# Editing a nanobody against a Caballeronia DUF3717 protein

The starting design was a 123-residue nanobody (VHH) that sat with all three CDRs against a largely helical patch of its target, a DUF3717 domain-containing protein from an unclassified Caballeronia. All structures and binding outcomes here were computed, not measured.

Target sequence, possibly a single domain of the protein: MSVFTILDVERAINYWRELKPAGQDAALCREARVLADAYGQMIFSHADAIDTSSLSSEQIQALTSALDQRGPSG

Starting nanobody: QVQLQESGGGLVQAGSSLRLACAATGSISDIVFMGWYRQAPGKQRGMVAIITVGGATYYADSVKGRFTISRDNAKNTVYLQMNSLKPEDTATYYCHARKFITLYVPPDKNNYWGQGTQVTVSS

A model of the two together, with the target as the first chain:
């Protein structure tokens, strides 16, 4: 059973913000937006971690893609 | 910098409604959610409702079903519709915005607060 920490979620949001910067309308990319939902859930519930069973497949994919891409090259 | 301006508070009778508004200006492109917190005298500040940039909403149990948070993206304004108000809803209501900033910034640097607006509900 996988869990993600609130720091993992924050880091993933920042990854997507840097990879796909906001456009002219200042909107966050879709990946950052769906992760903001998970982040809001964690803040609401005072959770330091969130179980993958509580996340949508899109949220899981956005998290895992961001965290897998954070290799040594930075 | 993000600046938050609340409006809409007041003194009302129990059972009445109020609508709070919070307009965000400044460097708003990095805001990931906005919401409302409240603090009654002698109590710690508590979360009331949040709305994410993705549109998800979350409410404290004490207000669920009575309060509705919404966002007008064109005006970068968040509203809190407060129905069926009770004396225990009496508090200073603070608008809150959570911003993501890249490169290790302390958590207190990514939270922004309004000045607060008073809601008083008399029985």
């Amino acid at each position: 059973m996988s869990v993600f920490t609130i720091l993992d979620v924050e880091r993933a949001i920042n990854y997507w913000r840097e990879l796909k910067p906001a456009g002219q309308d200042a909107a966050l990319c879709r990946e950052a937006r769906v992760l903001a939902d998970a982040y809001g859930q964690m803040i609401f519930s005072h959770a330091d971690a969130i179980d993958t069973s509580s996340l949508s497949s899109e949220q899981i994919q956005a998290l895992t893609s961001a965290l897998d891409q954070r290799g040594p090259s930075g | 910098q993000v600046q938050l301006q609340e409006s809409g508070g007041g003194l009302v009778q129990a059972g009445s409604s109020l609508r709070l508004a919070c307009a965000a200006t400044g460097s708003i492109s990095d805001i990931v959610f906005m919401g409302w917190y409240r603090q009654a005298p002698g109590k710690q500040r508590g979360m009331v409702a949040i709305i994410t940039v993705g549109g998800a909403t979350y409410y404290a149990d004490s207000v669920k079903g009575r309060f509705t948070i919404s966002r007008d993206n064109a005006k970068n304004t968040v509203y809190l519709q407060m129905n069926s108000l009770k004396p225990e809803d009496t508090a200073t209501y603070y608008c809150h915005a959570r911003k993501f900033i890249t490169l290790y910034v302390p958590p207190d640097k990514n939270n922004y607060w309004g000045q607060g607006t008073q809601v008083t509900v008399s029985s």

Numbering runs sequentially along each chain rather than following an antibody scheme. In the binder's CDR1, S29 lay against target A26, D30 formed a salt bridge with target R17, and V32 and F33 met target Y39, with F33 also reaching G40 and I43. CDR2 spread over target L28 and the helix from R33 to F44, which framework residue M47 also touched. In CDR3, R98 paired with target E10 and Y39, while F100 rested on target I13 and R17.

Every edit was in the binder, and each mutant was built from and compared with the best design so far, the incumbent.

## 1. V32->I

The complex between the target and the V32->I mutant was predicted to hold about as tightly as the incumbent. Valine at this CDR1 position leaned on target Y39. Isoleucine adds one carbon and keeps the hydrophobic character, but the mutant could not be placed reliably, so its contacts were unknown. Valine stayed.

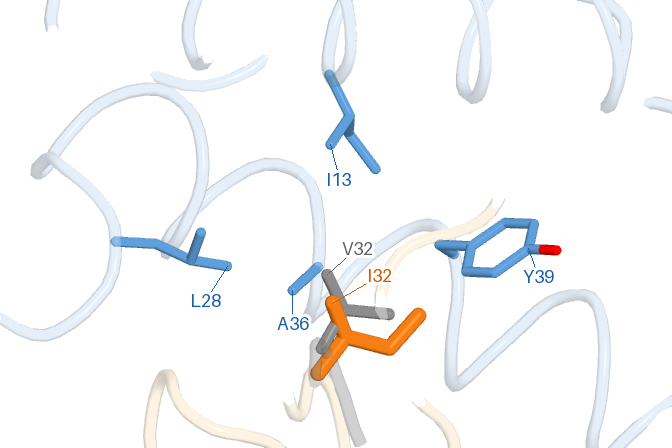
V32->I near target I13, L28, A36 and Y39, with the old side chain gray, the new one orange and target residues blue. These views use one predicted model apiece and draw its polar contacts as dashes; the text counts only contacts that most of the models share.

## 2. G55->Q

G55->Q in CDR2 didn't appreciably move predicted binding. The glycine only grazed target D37. Glutamine offers a long polar side chain, but without a dependable model of the complex there was no evidence that it found a partner. The edit was not kept.

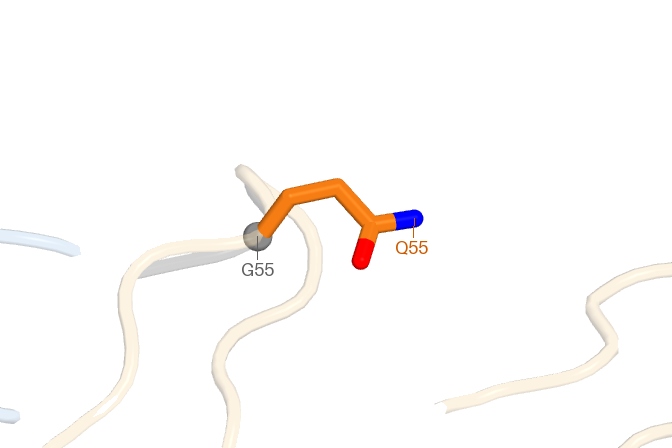
G55->Q, with no target residue close enough to be drawn.

## 3. R98->V and Y104->D

The computed binding verdict for R98->V with Y104->D, both in CDR3, was steady. R98 had formed a salt bridge with target E10 and both hydrogen-bonded to and lain against target Y39, whereas Y104 had no consistent contact. Valine cannot make those polar bonds, so the old contacts don't explain the tie, and the mutant's placement was uncertain. Neither edit was kept.

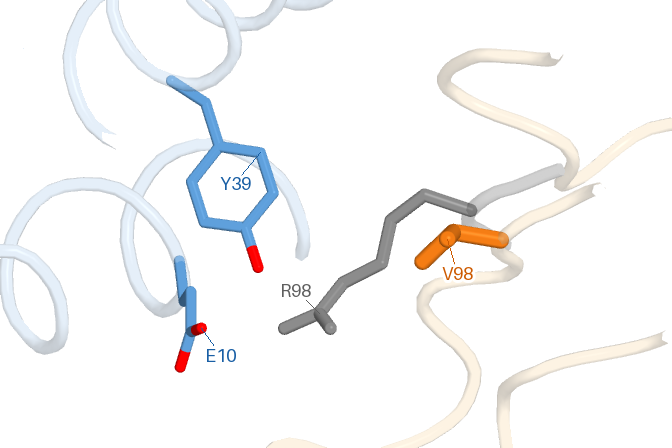
R98->V beside target E10 and Y39.

## 4. I50->L and Y59->F

The mutant with I50->L and Y59->F in CDR2 brought no real gain or loss in predicted binding. I50 had rested on target G40, while leucine reached target F44 instead, perhaps an even trade of nonpolar contacts. Position 59 brushed F44 with or without its hydroxyl. The starting design remained the incumbent.

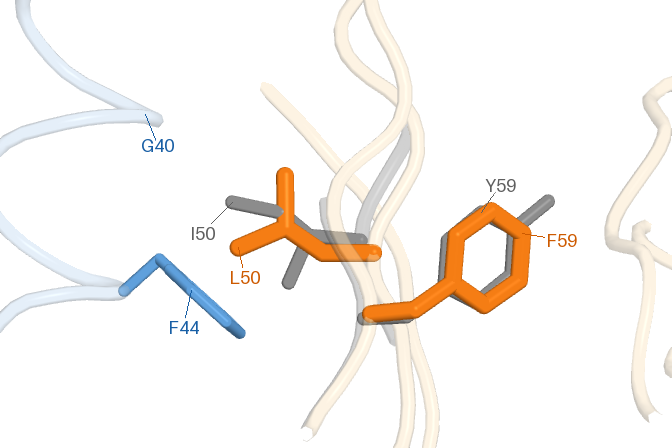
I50->L and Y59->F with target G40 and F44.

## 5. T52->V

The T52->V mutant was predicted to bind far more tightly than the incumbent, and replaced it. In CDR2, threonine had lain against target A36 and D37 and hydrogen-bonded to D37. Valine, similar in shape but with a methyl for the hydroxyl, only skimmed target A36, Y39 and G40.

The binder also shifted. Its I50 gained contact with target I43, and its I101 met target R11 and made a backbone hydrogen bond to E10. Binder A56 left target D37, and R98 stopped leaning on Y39. Giving up the threonine's hydrogen bond probably let the nanobody settle into a better overall fit.

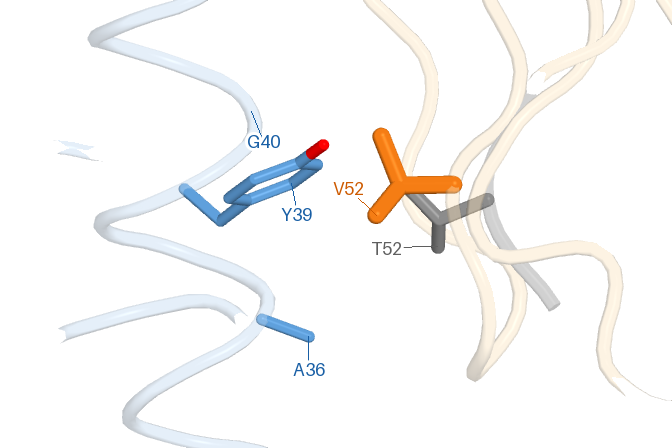
T52->V with target A36, Y39 and G40, the old binder laid onto the new pose.

## 6. I101->T

I101->T in CDR3 sharply impaired predicted binding and was dropped. Isoleucine had nestled against target L7, E10 and R11, with its backbone hydrogen-bonded to E10. The smaller, more polar threonine left no trustworthy pose. Lost nonpolar contact may have mattered in this background.

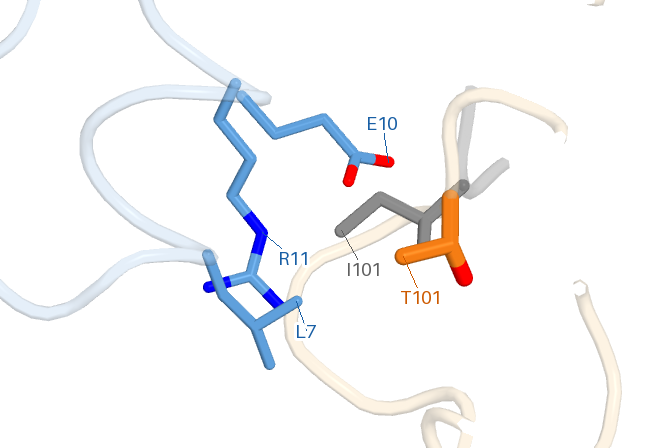
I101->T laid onto the earlier design's pose, with target L7, E10 and R11.

## 7. V53->F

For V53->F in CDR2, the computed verdict was much worse binding. Valine had sat against L28, in a target loop. The mutant could not be positioned with confidence, and a plausible reading is that a rigid aromatic ring was too bulky for this spot. The incumbent stood.

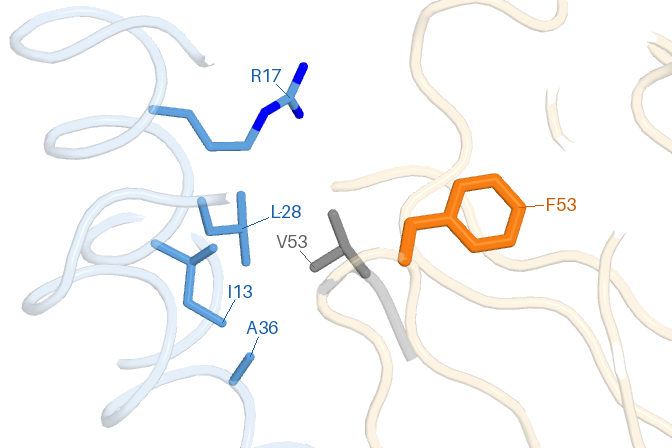
V53->F laid onto the earlier design's pose, with target I13, R17, L28 and A36.

## 8. V53->I and I101->T

The mutant combining V53->I and I101->T was a keeper, predicted to bind better, and became the incumbent. I53 maintained the contact with target L28. T101 retained the backbone hydrogen bond to target E10 but gave up isoleucine's side-chain contacts with L7, E10 and R11.

Since I101->T alone had fared badly, V53->I made the difference between mutants 6 and 8, perhaps by fitting more snugly against L28. It was never tried alone, so whether threonine helped or was merely tolerated remained open.

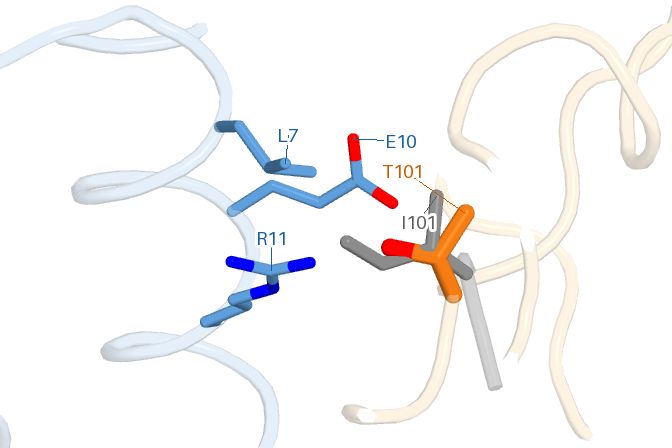
I101->T with target L7, E10 and R11.

## 9. Y59->F and F100->P

With Y59->F and F100->P, the modelled complex was much weaker than the incumbent, and both edits were discarded. Position 59 still just brushed target F44. In CDR3, F100 had covered target E10, I13, N14 and R17, but proline reached only E10 and N14. Elsewhere, binder V52 gained contact with target A36, while D30 lost its salt bridge to target R17 and P107 left target L7.

Proline is the likelier culprit, being smaller and restricting the backbone, though it was not tested separately.

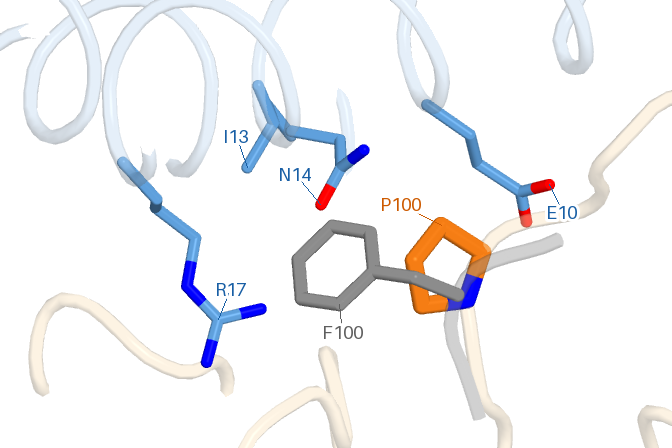
F100->P with target E10, I13, N14 and R17.

## 10. V32->A

V32->A in CDR1 greatly reduced predicted binding and was rejected. Alanine still touched target Y39, and the binder even added a backbone hydrogen bond from S29 to target R17 and a contact between I53 and R17. Those changes don't explain the loss. Possibly valine's extra methyl groups filled space beside Y39 or supported the loop.

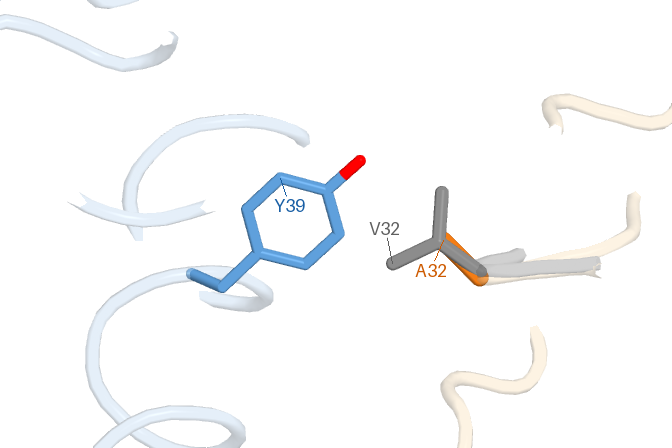
V32->A beside target Y39.

## 11. I50->T and Y58->S

The verdict on I50->T with Y58->S, both in CDR2, was a large drop in predicted binding. I50 had rested on target I43. Y58 had hydrogen-bonded to the backbone of target D37 while lying across G40, Q41 and F44. No reliable pose emerged. Both replacements are smaller and polar, so either could have stripped useful cover from this helix. Neither was kept.

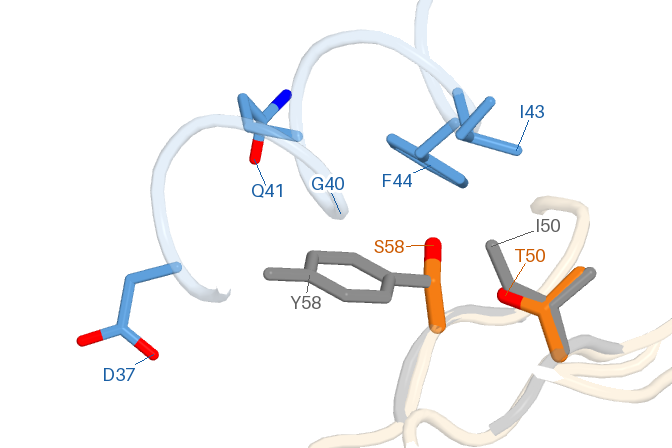
Y58->S and I50->T laid onto the earlier design's pose, with target D37, G40, Q41, I43 and F44.

## 12. S29->W and Y59->V

The mutant carrying S29->W in CDR1 and Y59->V in CDR2 came out about level in predicted binding, so the incumbent stayed. S29 had grazed target R17, and W29 made a backbone hydrogen bond with it. V59 touched target F44 as lightly as tyrosine had. Binder M47 gained contact with target I43, while D30 lost its salt bridge to R17. Gains and losses may have cancelled, and both edited positions looked peripheral.

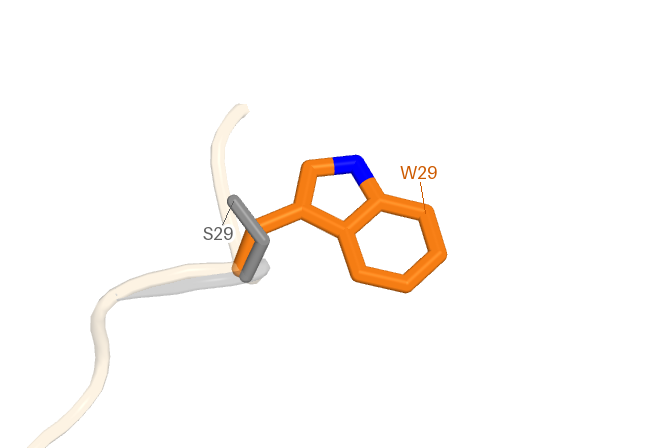
S29->W, with no target residue near enough to be drawn.

## 13. Y58->V

The Y58->V mutant was predicted to bind far less tightly than the incumbent and was set aside, with no dependable pose. This time the CDR2 tyrosine was changed alone. Valine has neither a hydroxyl for the backbone of target D37 nor a ring to span G40, Q41 and F44, which suggests that hydrophobicity alone was not enough.

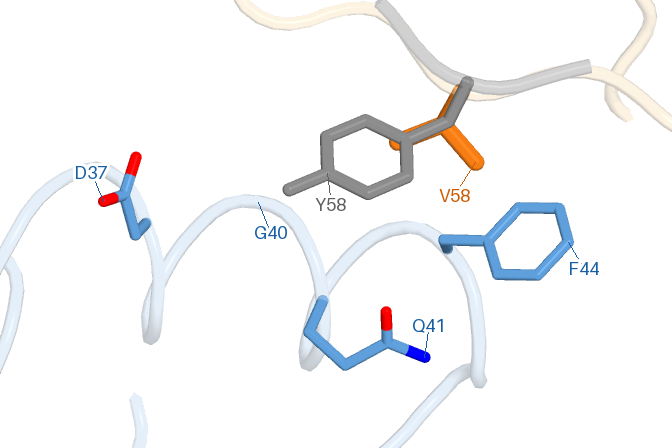
Y58->V laid onto the earlier design's pose, with target D37, G40, Q41 and F44.

## 14. V52->R

V52->R in CDR2 badly hurt predicted binding, and valine stayed. In the incumbent, V52 sat against target G40, where the lack of a side chain lets a binder approach the helix closely. The mutant's placement was unresolved, but a long, charged arginine probably could not fit there, even with the acidic target D37 nearby.

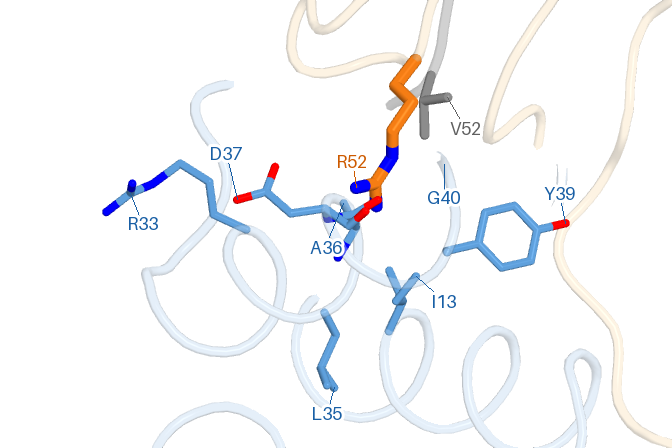
V52->R laid onto the earlier design's pose, with target I13, R33, L35, A36, D37, Y39 and G40.

## 15. I50->D and Y58->S

For I50->D with Y58->S, the computed verdict was far weaker binding, and the incumbent stood. No convincing pose was found. Aspartate would put a charge where I50 had met the hydrophobic target I43, and serine is too short to reproduce tyrosine's contacts from target D37 to F44. Losing Y58 had been costly by itself, so the aspartate's share could not be judged.

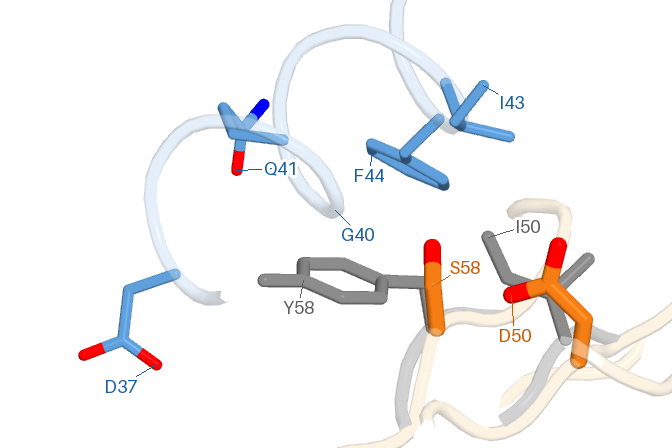
Y58->S and I50->D laid onto the earlier design's pose, with target D37, G40, Q41, I43 and F44.

## 16. G54->L and Y58->H

The mutant with G54->L and Y58->H in CDR2 was one to drop, predicted to bind much worse. G54 had lightly touched target L28, and the new complex could not be modelled reliably. Histidine keeps a ring but may not reach the backbone of target D37 as tyrosine did. Leucine might also have crowded the loop, and the two effects could not be separated.

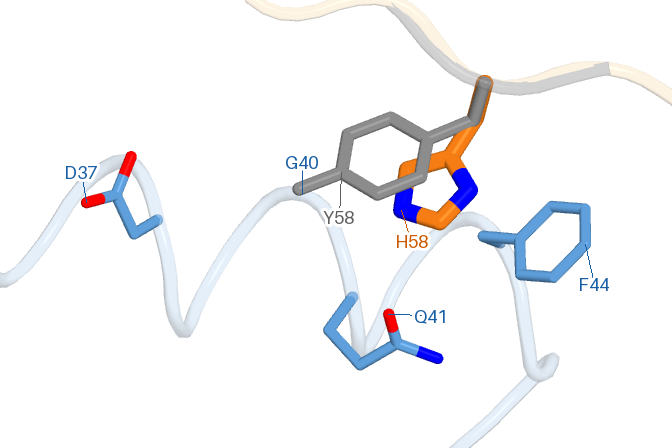
Y58->H laid onto the earlier design's pose, with target D37, G40, Q41 and F44.

## 17. I53->L

The modelled I53->L complex was much less tightly bound than the incumbent, so isoleucine stayed. Both isomers touched target L28, leaving the contacts with no explanation to offer. Shape may have mattered at this CDR2 position: valine and isoleucine branch right next to the backbone, whereas leucine and phenylalanine, which both fared poorly, do not.

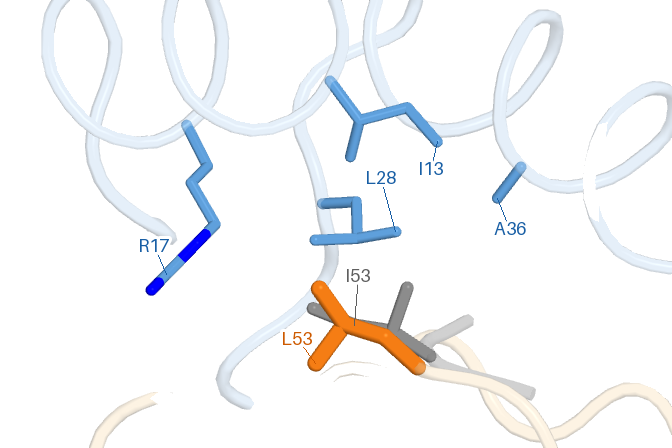
I53->L with target I13, R17, L28 and A36.

## 18. G54->N

G54->N in CDR2 improved predicted binding and was kept. Where glycine had only skimmed target L28, asparagine lay against target R33 and A36 and hydrogen-bonded to both D37 and the backbone of R33. Its short amide can donate to a carboxylate or a backbone carbonyl, which likely suited this polar stretch of helix.

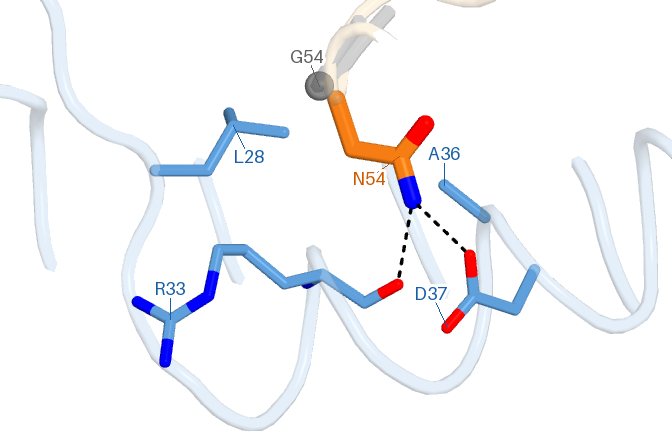
G54->N with target L28, R33, A36 and D37.

## What the target wants from a binder

The best design overall was mutant 18, carrying T52->V, V53->I, G54->N and I101->T. It had a confidently modelled interface and was predicted to bind far better than the starting nanobody.

Final sequence: QVQLQESGGGLVQAGSSLRLACAATGSISDIVFMGWYRQAPGKQRGMVAIIVINGATYYADSVKGRFTISRDNAKNTVYLQMNSLKPEDTATYYCHARKFTTLYVPPDKNNYWGQGTQVTVSS

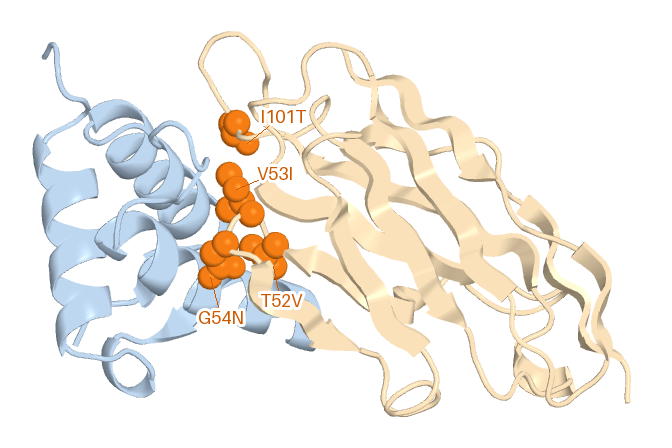
The whole final complex, with the target pale blue, the binder pale orange and side chains that differ from the start as orange spheres.

The predictions favored close coverage of the target helix from R33 to F44, mostly by CDR2. That meant a small nonpolar valine at binder position 52, isoleucine at 53 against target L28, a hydrogen-bonding asparagine at 54, and tyrosine at 58 spanning target D37 to F44. Binder V32, F33, M47 and I50 supplied hydrophobic contact with target Y39, I43 and F44, although F33 and M47 were never varied.

On the neighboring target helix, the favored design laid the aromatic F100 across E10, I13, N14 and R17, with P107 against L7. Binder T101 hydrogen-bonded to target E10 through both backbone and side chain, but had been favored only alongside I53. Salt bridges from binder R98 to target E10 and from D30 to R17 were present, though neither was shown to be essential. Binder positions 29 and 59 seemed to matter little.

The predictions argued against shrinking V32, putting a long charged residue at 52, using leucine or phenylalanine at 53, or replacing Y58. Proline at 100 and polar residues at 50 also looked unfavorable, but were only tried together with other edits.